# Reading substitutions in a minibinder for a Saprospira DUF7793 protein

The target is a DUF7793 domain-containing protein from Saprospira.

Target sequence: MKRDYSAPKIEFPQAKLQWSAEAEGVLELYFEQKLKMSLEQAQDYYESLCKMAEAQGKNIFIYIDVSTIGGISADARKYFAKAVNPRSRACALLVGSGISRILGNFLVGFNKPPIPTRLFSNKEKALQWLAEWQRKTP

Starting minibinder: SPLTRKELKGLSFEEAAFVLKVMIESIVDRGEDEGIFSKEEAKENKDRLKDLVKEGKESDDEEEKADIIEELFNMMEDLYERVKNN

Predicted starting complex, target first:
């Protein structure tokens, strides 16, 4: 095993996953500009997120900036729609003003994610919304 | 409807084709998983999607491209209503 899931940050070739400096209990996931995400990458990011949560032994809230990605393969989208982590309490997705917003609204509304999931165009509002869930689910 | 015609008109061909492709794929996958579409029906819809996108990308005719986007949009709406209502 080459990754330290107790570290505050995990670097991937085309992504990074880190505990938020701004919001306690929030894992932040960022992607390289125009990343076209494969199934293998989606699995790696999600499994790493789960391992980071397990290493801390606590409930987590998830912030994902998808405003910069170039695409997500069909099988990767299907994987995320069904992925379940018992420590994850809510997910905020940052989208841009272009097609990422249109697709984000569709995918969230159509796939009925297993935890509260909401789109934002502003990181501060996303983190504020996640903080509301923290108060509800200690 | 997951996409309004106003939103559609604001997209380039490349943007509209990409958005409709993602939506159709997701709808077909859920419909197959829920038993609304057979494996054969799901394949037929995905094959037609692939053919329409390819035809549009290869076209030099803006009116033909617009017609292809309209066909993709109608395809998406029909499939969505079938899955949503079942």
């Amino acid at each position: 095993m080459k990754r330290d899931y107790s570290a505050p940050k995990i670097e991937f070739p085309q992504a990074k996953l880190q505990w938020s400096a701004e919001a306690e209990g929030v894992l932040e996931l960022y992607f390289e500009q125009k990343l076209k995400m494969s199934l293998e990458q989606a699995q790696d990011y999600y499994e790493s997120l789960c391992k980071m949560a397990e290493a801390q032994g606590k409930n987590i809230f998830i912030y994902i900036d998808v405003s910069t990605i170039g695409g997500i393969s069909a099988d990767a989208r299907k994987y995320f729609a069904k992925a379940v982590n018992p420590r994850s309490r809510a997910c905020a997705l940052l989208v841009g003003s272009g097609i990422s917003r249109i697709l984000g609204n569709f995918l969230v509304g159509f796939n009925k994610p297993p935890i509260p999931t909401r789109l934002f165009s502003n990181k501060e509002k996303a983190l504020q919304w996640l903080a509301e869930w923290q108060r509800k689910t200690p | 409807s997951p996409l309004t015609r106003k939103e559609l008109k604001g997209l380039s061909f490349e943007e509209a084709a990409f958005v409709l492709k993602v939506m159709i794929e997701s709808i077909v996958d859920r419909g197959e998983d829920e038993g609304i579409f057979s494996k054969e029906e799901a394949k037929e819809n995905k094959d037609r999607l692939k053919d329409l996108v390819k035809e549009g990308k290869e076209s030099d005719d803006e009116e033909e491209k617009a017609d292809i986007i309209e066909e993709l949009f109608n395809m998406m709406e029909d499939l969505y209503e079938r899955v949503k209502n079942n």

Every structure and binding outcome here is a computational prediction, and none comes from an experiment.

## Phenylalanine in place of Met23

Is binding preserved, improved, or reduced following this substitution in the binder's second helix?

Prediction: Reduced. Met23 rests against target Phe106, and the ring reaches target Ile102 and Leu103 as well. However, binder Leu3 and Glu15 lose hold of target Ile102 and Ile99, respectively, suggesting that the bulk disturbs neighboring packing.

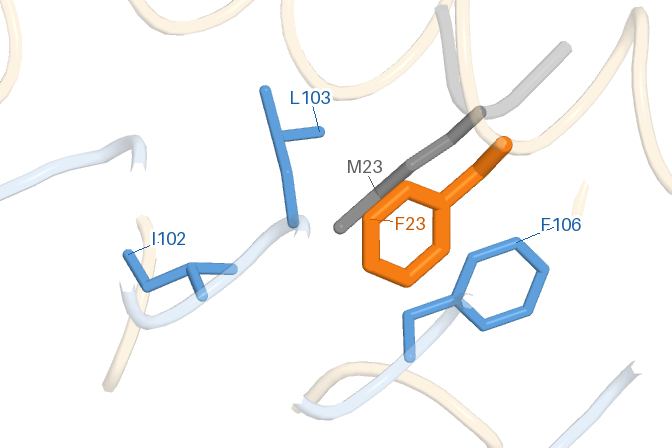
Phenylalanine (orange) in place of Met23 (gray), with target Ile102, Leu103 and Phe106 (blue). The close-ups each come from a single predicted structure, whose polar contacts are dashed; the text goes by what most predictions agree on, which may be fewer bonds.

## Tyrosine in place of Val22

Where does the Tyr22 candidate land relative to the running best?

Prediction: Below it. Tyrosine keeps valine's contacts with target Arg77 and Leu103, reaches Phe106 and hydrogen-bonds to Asn111. These gains do not explain the decline, though a large ring may be awkward to fit in valine's space.

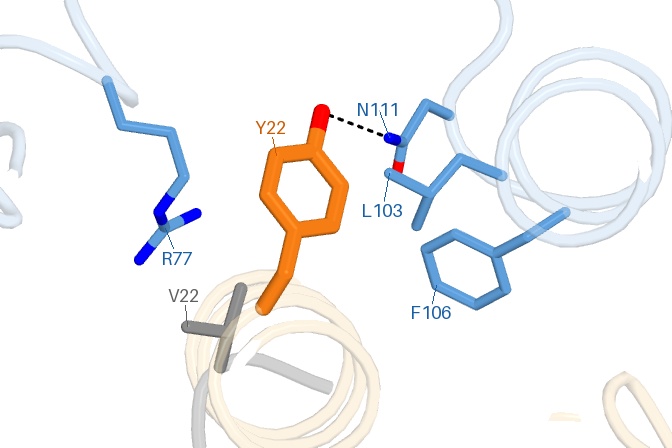
Tyrosine in place of Val22, with target Arg77, Leu103, Phe106 and Asn111.

## Glutamate in place of Ser26

Is the Glu26 candidate worth pursuing for binding?

Prediction: Yes, it is expected to bind better. Serine, on the second helix, touches only target Phe106. Glutamate lies along target Arg77, Phe106, Leu107 and Phe110, forming a salt bridge with Arg77 and a hydrogen bond with Asn111. Its carbon stem probably suits the hydrophobic surface while its charged tip finds polar partners. Although binder Asp33 loses its bridge to target Lys82, this becomes the running best.

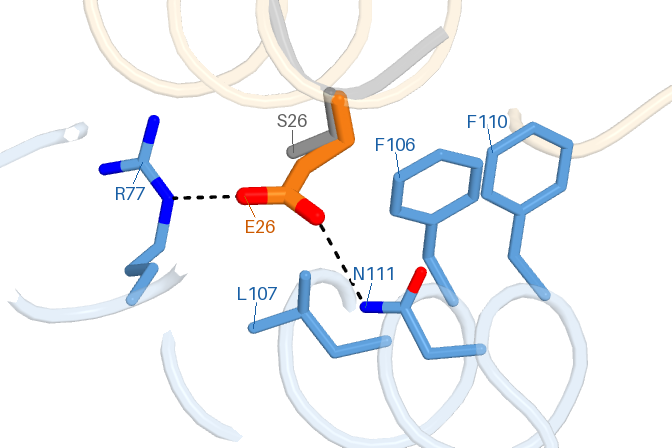
Glutamate in place of Ser26, with target Arg77, Phe106, Leu107, Phe110 and Asn111.

## Histidine in place of Leu11, tyrosine in place of Phe18, leucine in place of Met23

Do these substitutions preserve, improve, or reduce binding?

Prediction: They greatly reduce it. In a binder loop, His11 meets target Gly98. Tyr18 hydrogen-bonds to the backbone of target Ile72 but leaves Ile99, and binder Leu23 lacks the contact methionine now makes with target Leu103. Binder Leu3 and Val83 also disengage. Thinner hydrophobic packing may be responsible, but no single substitution can be blamed.

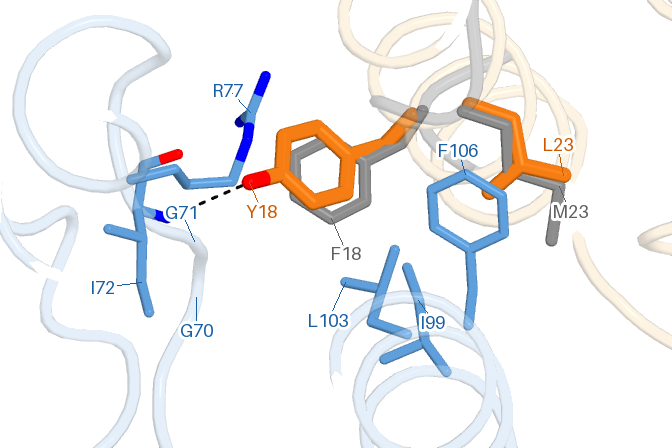
Tyrosine and leucine in place of Phe18 and Met23, with target Ile72, Ile99, Leu103 and Phe106.

## Aspartate in place of Leu11, leucine in place of Phe18, tyrosine in place of Arg30

Where does this combination land relative to the running best?

Prediction: Far below it. Leu18 loses the ring's hold on target Ile99 and Leu103, while binder Asp11 only grazes target Ile99. Tyr30 still leans on target Phe110 but lacks arginine's hydrogen bond to its backbone. Either loss could matter.

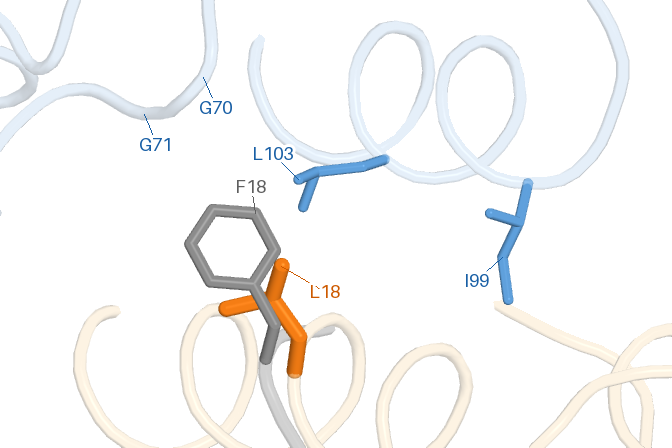
Leucine in place of Phe18, with target Gly70, Gly71, Ile99 and Leu103.

## Isoleucine in place of Leu3, methionine in place of Glu25, glutamate in place of Arg30

Is this candidate worth pursuing for binding?

Prediction: No, its modelled binding is much worse. Ile3 touches target Ile102 as leucine does. Met25, however, gives up the salt bridge to target Arg77, and binder Glu30 loses the backbone hydrogen bond to target Phe110. The missing polar links are a plausible cause.

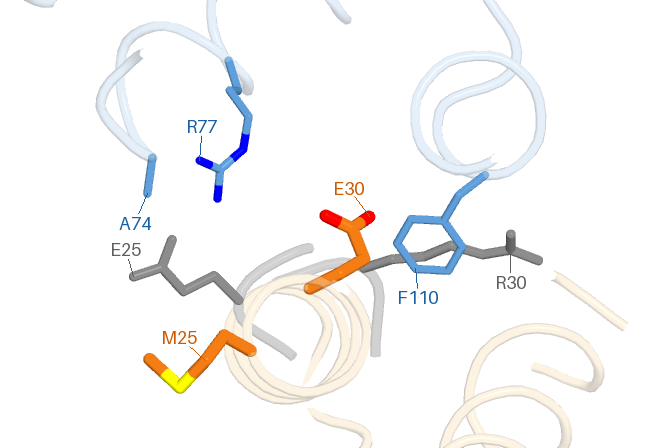
Glutamate and methionine in place of Arg30 and Glu25, with target Arg77 and Phe110.

## Alanine in place of Val22, aspartate in place of Glu25, arginine in place of Ile27

Is binding preserved, improved, or reduced following these second-helix substitutions?

Prediction: Sharply reduced. The binder docks differently, with Ala22 against target Leu119 and neither Asp25 nor Arg27 finding a steady partner. Shortening the side chains beside target Arg77, while putting a charge where isoleucine covers target Phe106 and Phe110, probably undermines the original fit.

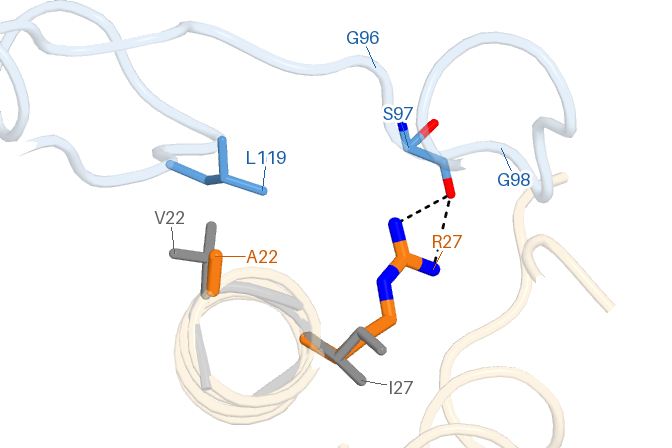
Alanine and arginine in place of Val22 and Ile27, with the old binder overlaid on the new pose near target Gly98 and Leu119.

## Arginine in place of Glu26

Where does the Arg26 candidate stand against the running best?

Prediction: Below it. Arginine retains the contacts with target Phe106, Leu107 and Phe110 and the hydrogen bond to Asn111, but cannot form a salt bridge with the target's positive Arg77. With so much else intact, this points to the value of the negative charge.

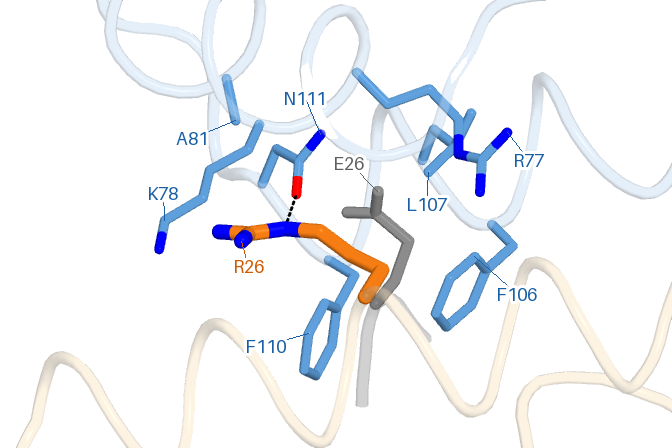
Arginine in place of Glu26, with target Arg77, Phe106, Phe110 and Asn111.

## Phenylalanine in place of Pro2, tryptophan in place of Arg30, methionine in place of Asp33

Is this combination worth pursuing for binding?

Prediction: No, it is computed to bind far worse. Phe2 extends proline's contact with target Phe106 to Gly109 and Phe110. Yet binder Trp30 forfeits the hydrogen bond to target Phe110, and binder Met33 the salt bridge to target Lys78. The added hydrophobic contact apparently cannot compensate.

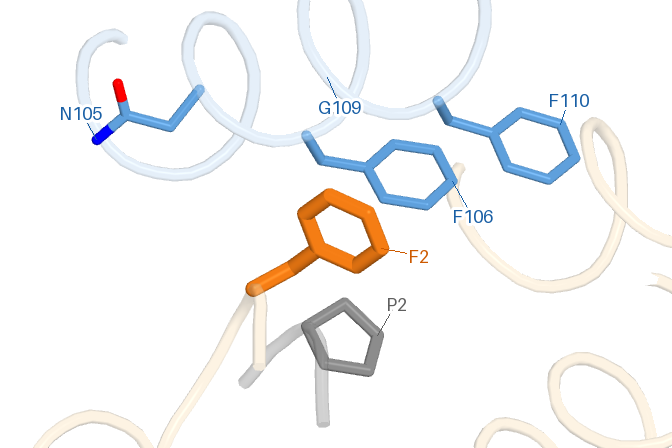
Phenylalanine in place of Pro2, with target Phe106, Gly109 and Phe110.

## Glutamate in place of Asp67

Is binding preserved, improved, or reduced with Glu67 in the binder?

Prediction: Preserved. This fourth-helix position has no lasting contact with the target in either form, and its charge stays the same. The running best keeps aspartate.

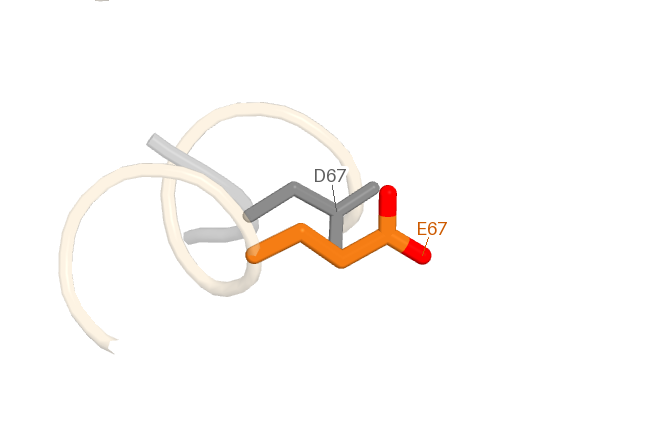
Glutamate in place of Asp67, with no target residue close enough to draw.

## Methionine in place of Leu11, isoleucine in place of Met23, aspartate in place of Ile27

Where does this candidate land relative to the running best?

Prediction: Far below it. The binder shifts, bringing Met11 to target Val108 and Ile23 to target Ile99 and Leu107. Binder Asp27 abandons target Phe106 and Phe110. Both charges tried at position 27 accompany a changed pose, suggesting that it needs a hydrophobic residue, though neither is tested alone.

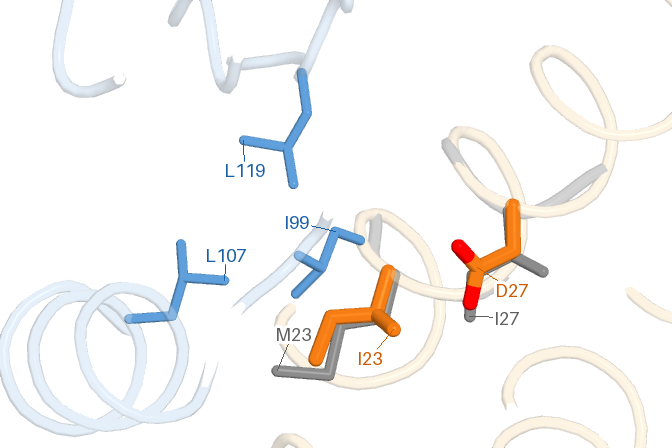
Isoleucine and aspartate in place of Met23 and Ile27, with the old binder overlaid on the new pose near target Ile99 and Leu107.

## Lysine in place of Glu81

Is the Lys81 candidate worth pursuing for binding?

Prediction: Not for binding, which is modelled as about the same. Neither side chain engages the target from this spot on the binder's fourth helix, which probably makes the charge reversal harmless. Binder Leu11 settles against target Ile102 without evident benefit, and Glu81 stays.

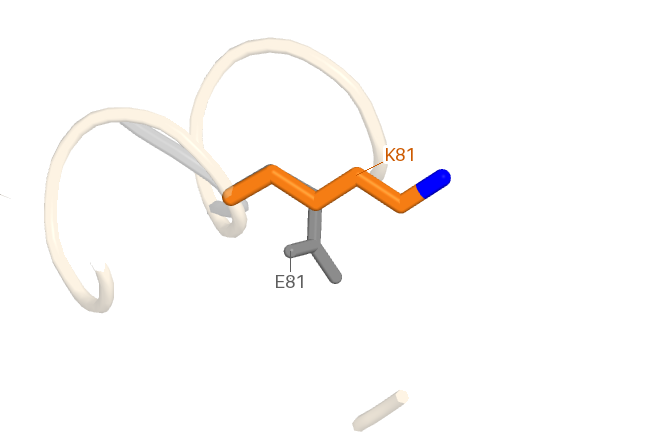
Lysine in place of Glu81, with no target residue near enough to show.

## Threonine in place of Ser12

Does Thr12 in the binder preserve, improve, or reduce binding?

Prediction: It preserves it. Threonine adds a methyl group at a loop position that has no steady target partner before or after. The substitution is not carried forward.

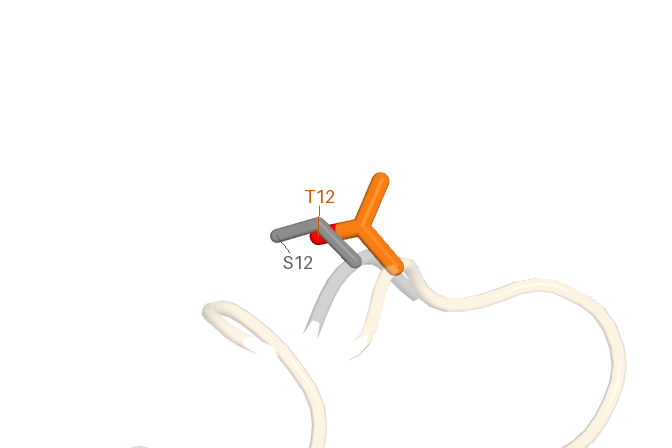
Threonine in place of Ser12, with no target residue within drawing range.

## Tryptophan in place of Glu26

Where does the Trp26 candidate land relative to the running best?

Prediction: Far below it. The large ring lies against target Arg77, Phe106 and Leu107, but the Arg77 salt bridge, Asn111 hydrogen bond and Phe110 contact all disappear. Bulk seems a poor replacement for glutamate's polar tip.

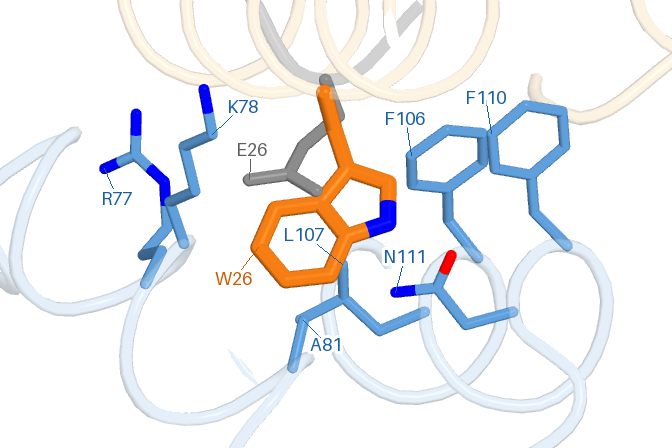
Tryptophan in place of Glu26, with target Arg77, Phe106, Leu107 and Asn111.

## Glutamine in place of Glu15, isoleucine in place of Met23, histidine in place of Glu26

Is this set of substitutions worth pursuing for binding?

Prediction: No, expected binding is much weaker. Gln15 still touches target Ile99, and binder Ile23 still meets target Leu103 and Phe106. Histidine keeps the hydrogen bond to target Asn111 but loses Arg77. That fits the other replacements of Glu26, although the accompanying substitutions may contribute.

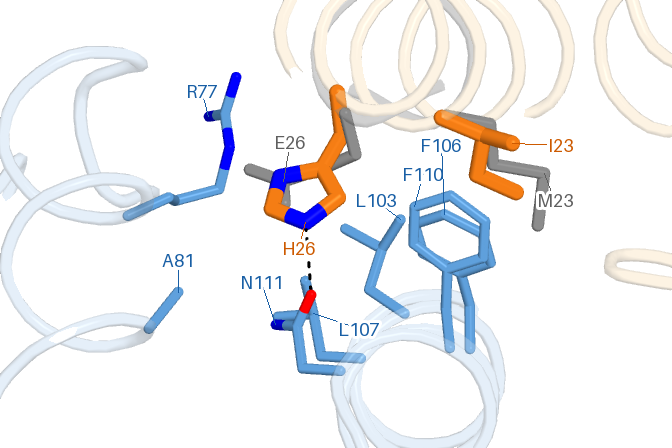
Histidine and isoleucine in place of Glu26 and Met23, with target Arg77, Leu103, Phe106 and Asn111.

## Aspartate in place of Glu7, leucine in place of Met23, glutamine in place of Glu32

Is binding preserved, improved, or reduced following these substitutions?

Prediction: Greatly reduced. On the first helix, the shorter Asp7 only brushes target Ile102, which binder Leu3 also releases. Leu23 again misses target Leu103, while binder position 32 remains out of contact. Poorer coverage of the hydrophobic patch is a likely reason.

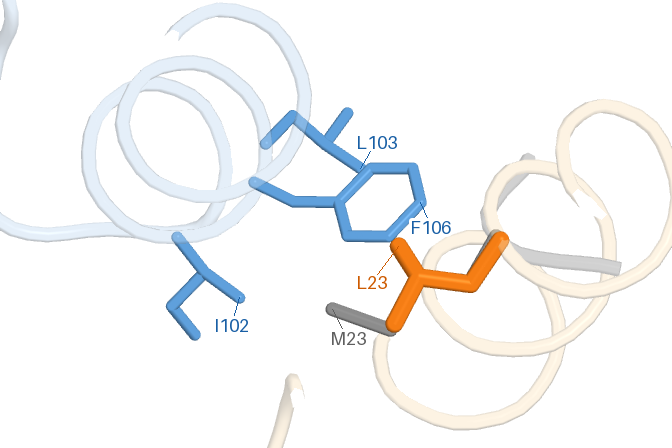
Leucine in place of Met23, with target Ile102, Leu103 and Phe106.

## Glutamate in place of Lys6, tyrosine in place of Phe18, glutamate in place of Lys57

Where does this combination stand against the running best?

Prediction: Above it. Tyr18 keeps the ring's contacts with target Ile99 and Leu103 and adds a hydrogen bond to the backbone of Ile72. Binder Leu11 also closes on target Ile102. Neither new glutamate holds the target, so tyrosine is the likeliest contributor, but it is never tested alone and also appears in an earlier, much poorer candidate. All three substitutions enter the running best.

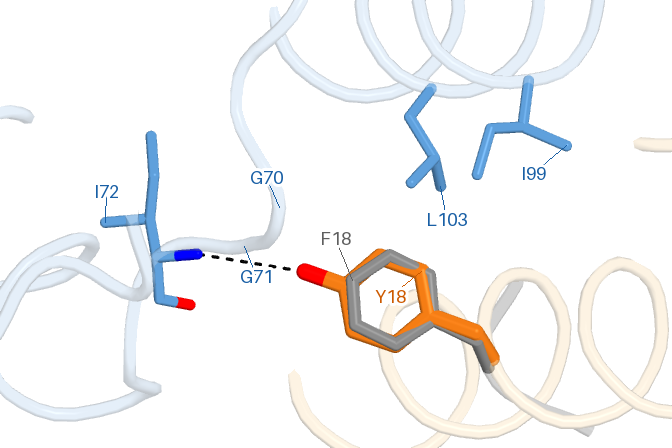
Tyrosine in place of Phe18, with target Ile72, Ile99 and Leu103.

## Methionine in place of Val19, serine in place of Glu25, phenylalanine in place of Arg30

Is this candidate worth pursuing for binding?

Prediction: No, computed binding is far worse. No reliable placement emerges, so the new contacts are unknown. The replaced residues supply packing against target Ile99 and Leu103, a salt bridge to Arg77 and a hydrogen bond to Phe110, perhaps too much to disturb together.

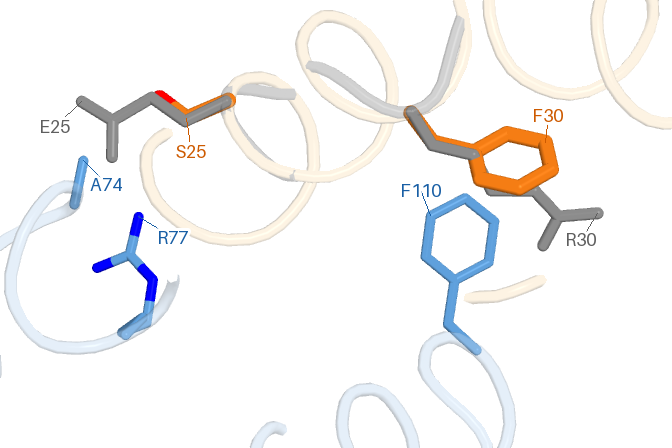
Phenylalanine and serine in place of Arg30 and Glu25, overlaid on the earlier pose near target Arg77 and Phe110.

## Isoleucine in place of Leu11, threonine in place of Tyr18, tyrosine in place of Glu25

Is binding preserved, improved, or reduced with this combination?

Prediction: Greatly reduced. The binder's position is again too uncertain to read contacts from. Threonine is probably too short to span target Ile72, Ile99 and Leu103, and a neutral tyrosine cannot reproduce the salt bridge from Glu25 to target Arg77.

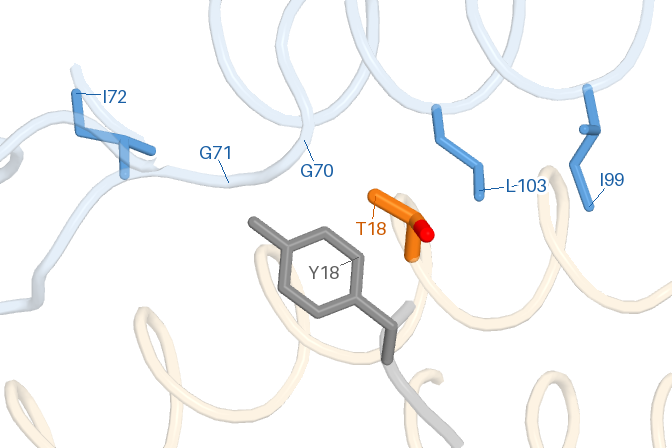
Threonine in place of Tyr18, with target Ile72, Ile99 and Leu103.

## The resulting design

The best design overall carries glutamate in place of Lys6, Ser26 and Lys57, and tyrosine in place of Phe18. Its predicted binding is far better than the starting design's, and its interface is modelled with confidence.

Final sequence: SPLTREELKGLSFEEAAYVLKVMIEEIVDRGEDEGIFSKEEAKENKDRLKDLVKEGEESDDEEEKADIIEELFNMMEDLYERVKNN

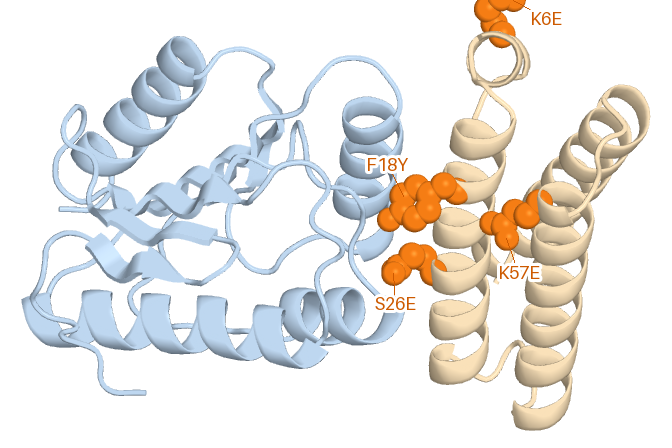
The final complex, with the target pale blue, the binder pale orange and the substituted side chains as orange spheres.

## What this target wants from a binder

The predictions favor a helix that covers the target's hydrophobic Ile99, Leu103, Phe106 and Phe110 with an aromatic ring at binder position 18 and moderately sized nonpolar residues at Val19, Val22, Met23 and Ile27. Binder Leu3, Glu7 and Leu11 cover target Ile102 alongside.

They also favor specific polar links. The best supported is glutamate at binder position 26, reaching target Arg77 and Asn111. Evidence from combined substitutions supports binder Glu25 for target Arg77, binder Arg30 for the backbone of target Phe110, and binder Tyr18 for the backbone of target Ile72.

The predictions argue against aromatic bulk at binder positions 22, 23 and 26 and, less directly, against a charge at 27 or a smaller side chain at 18. The substitutions at 12, 67 and 81, which do not engage the target, make little difference. Extra contact looks most useful when it meets a matching polar partner and leaves the existing packing intact.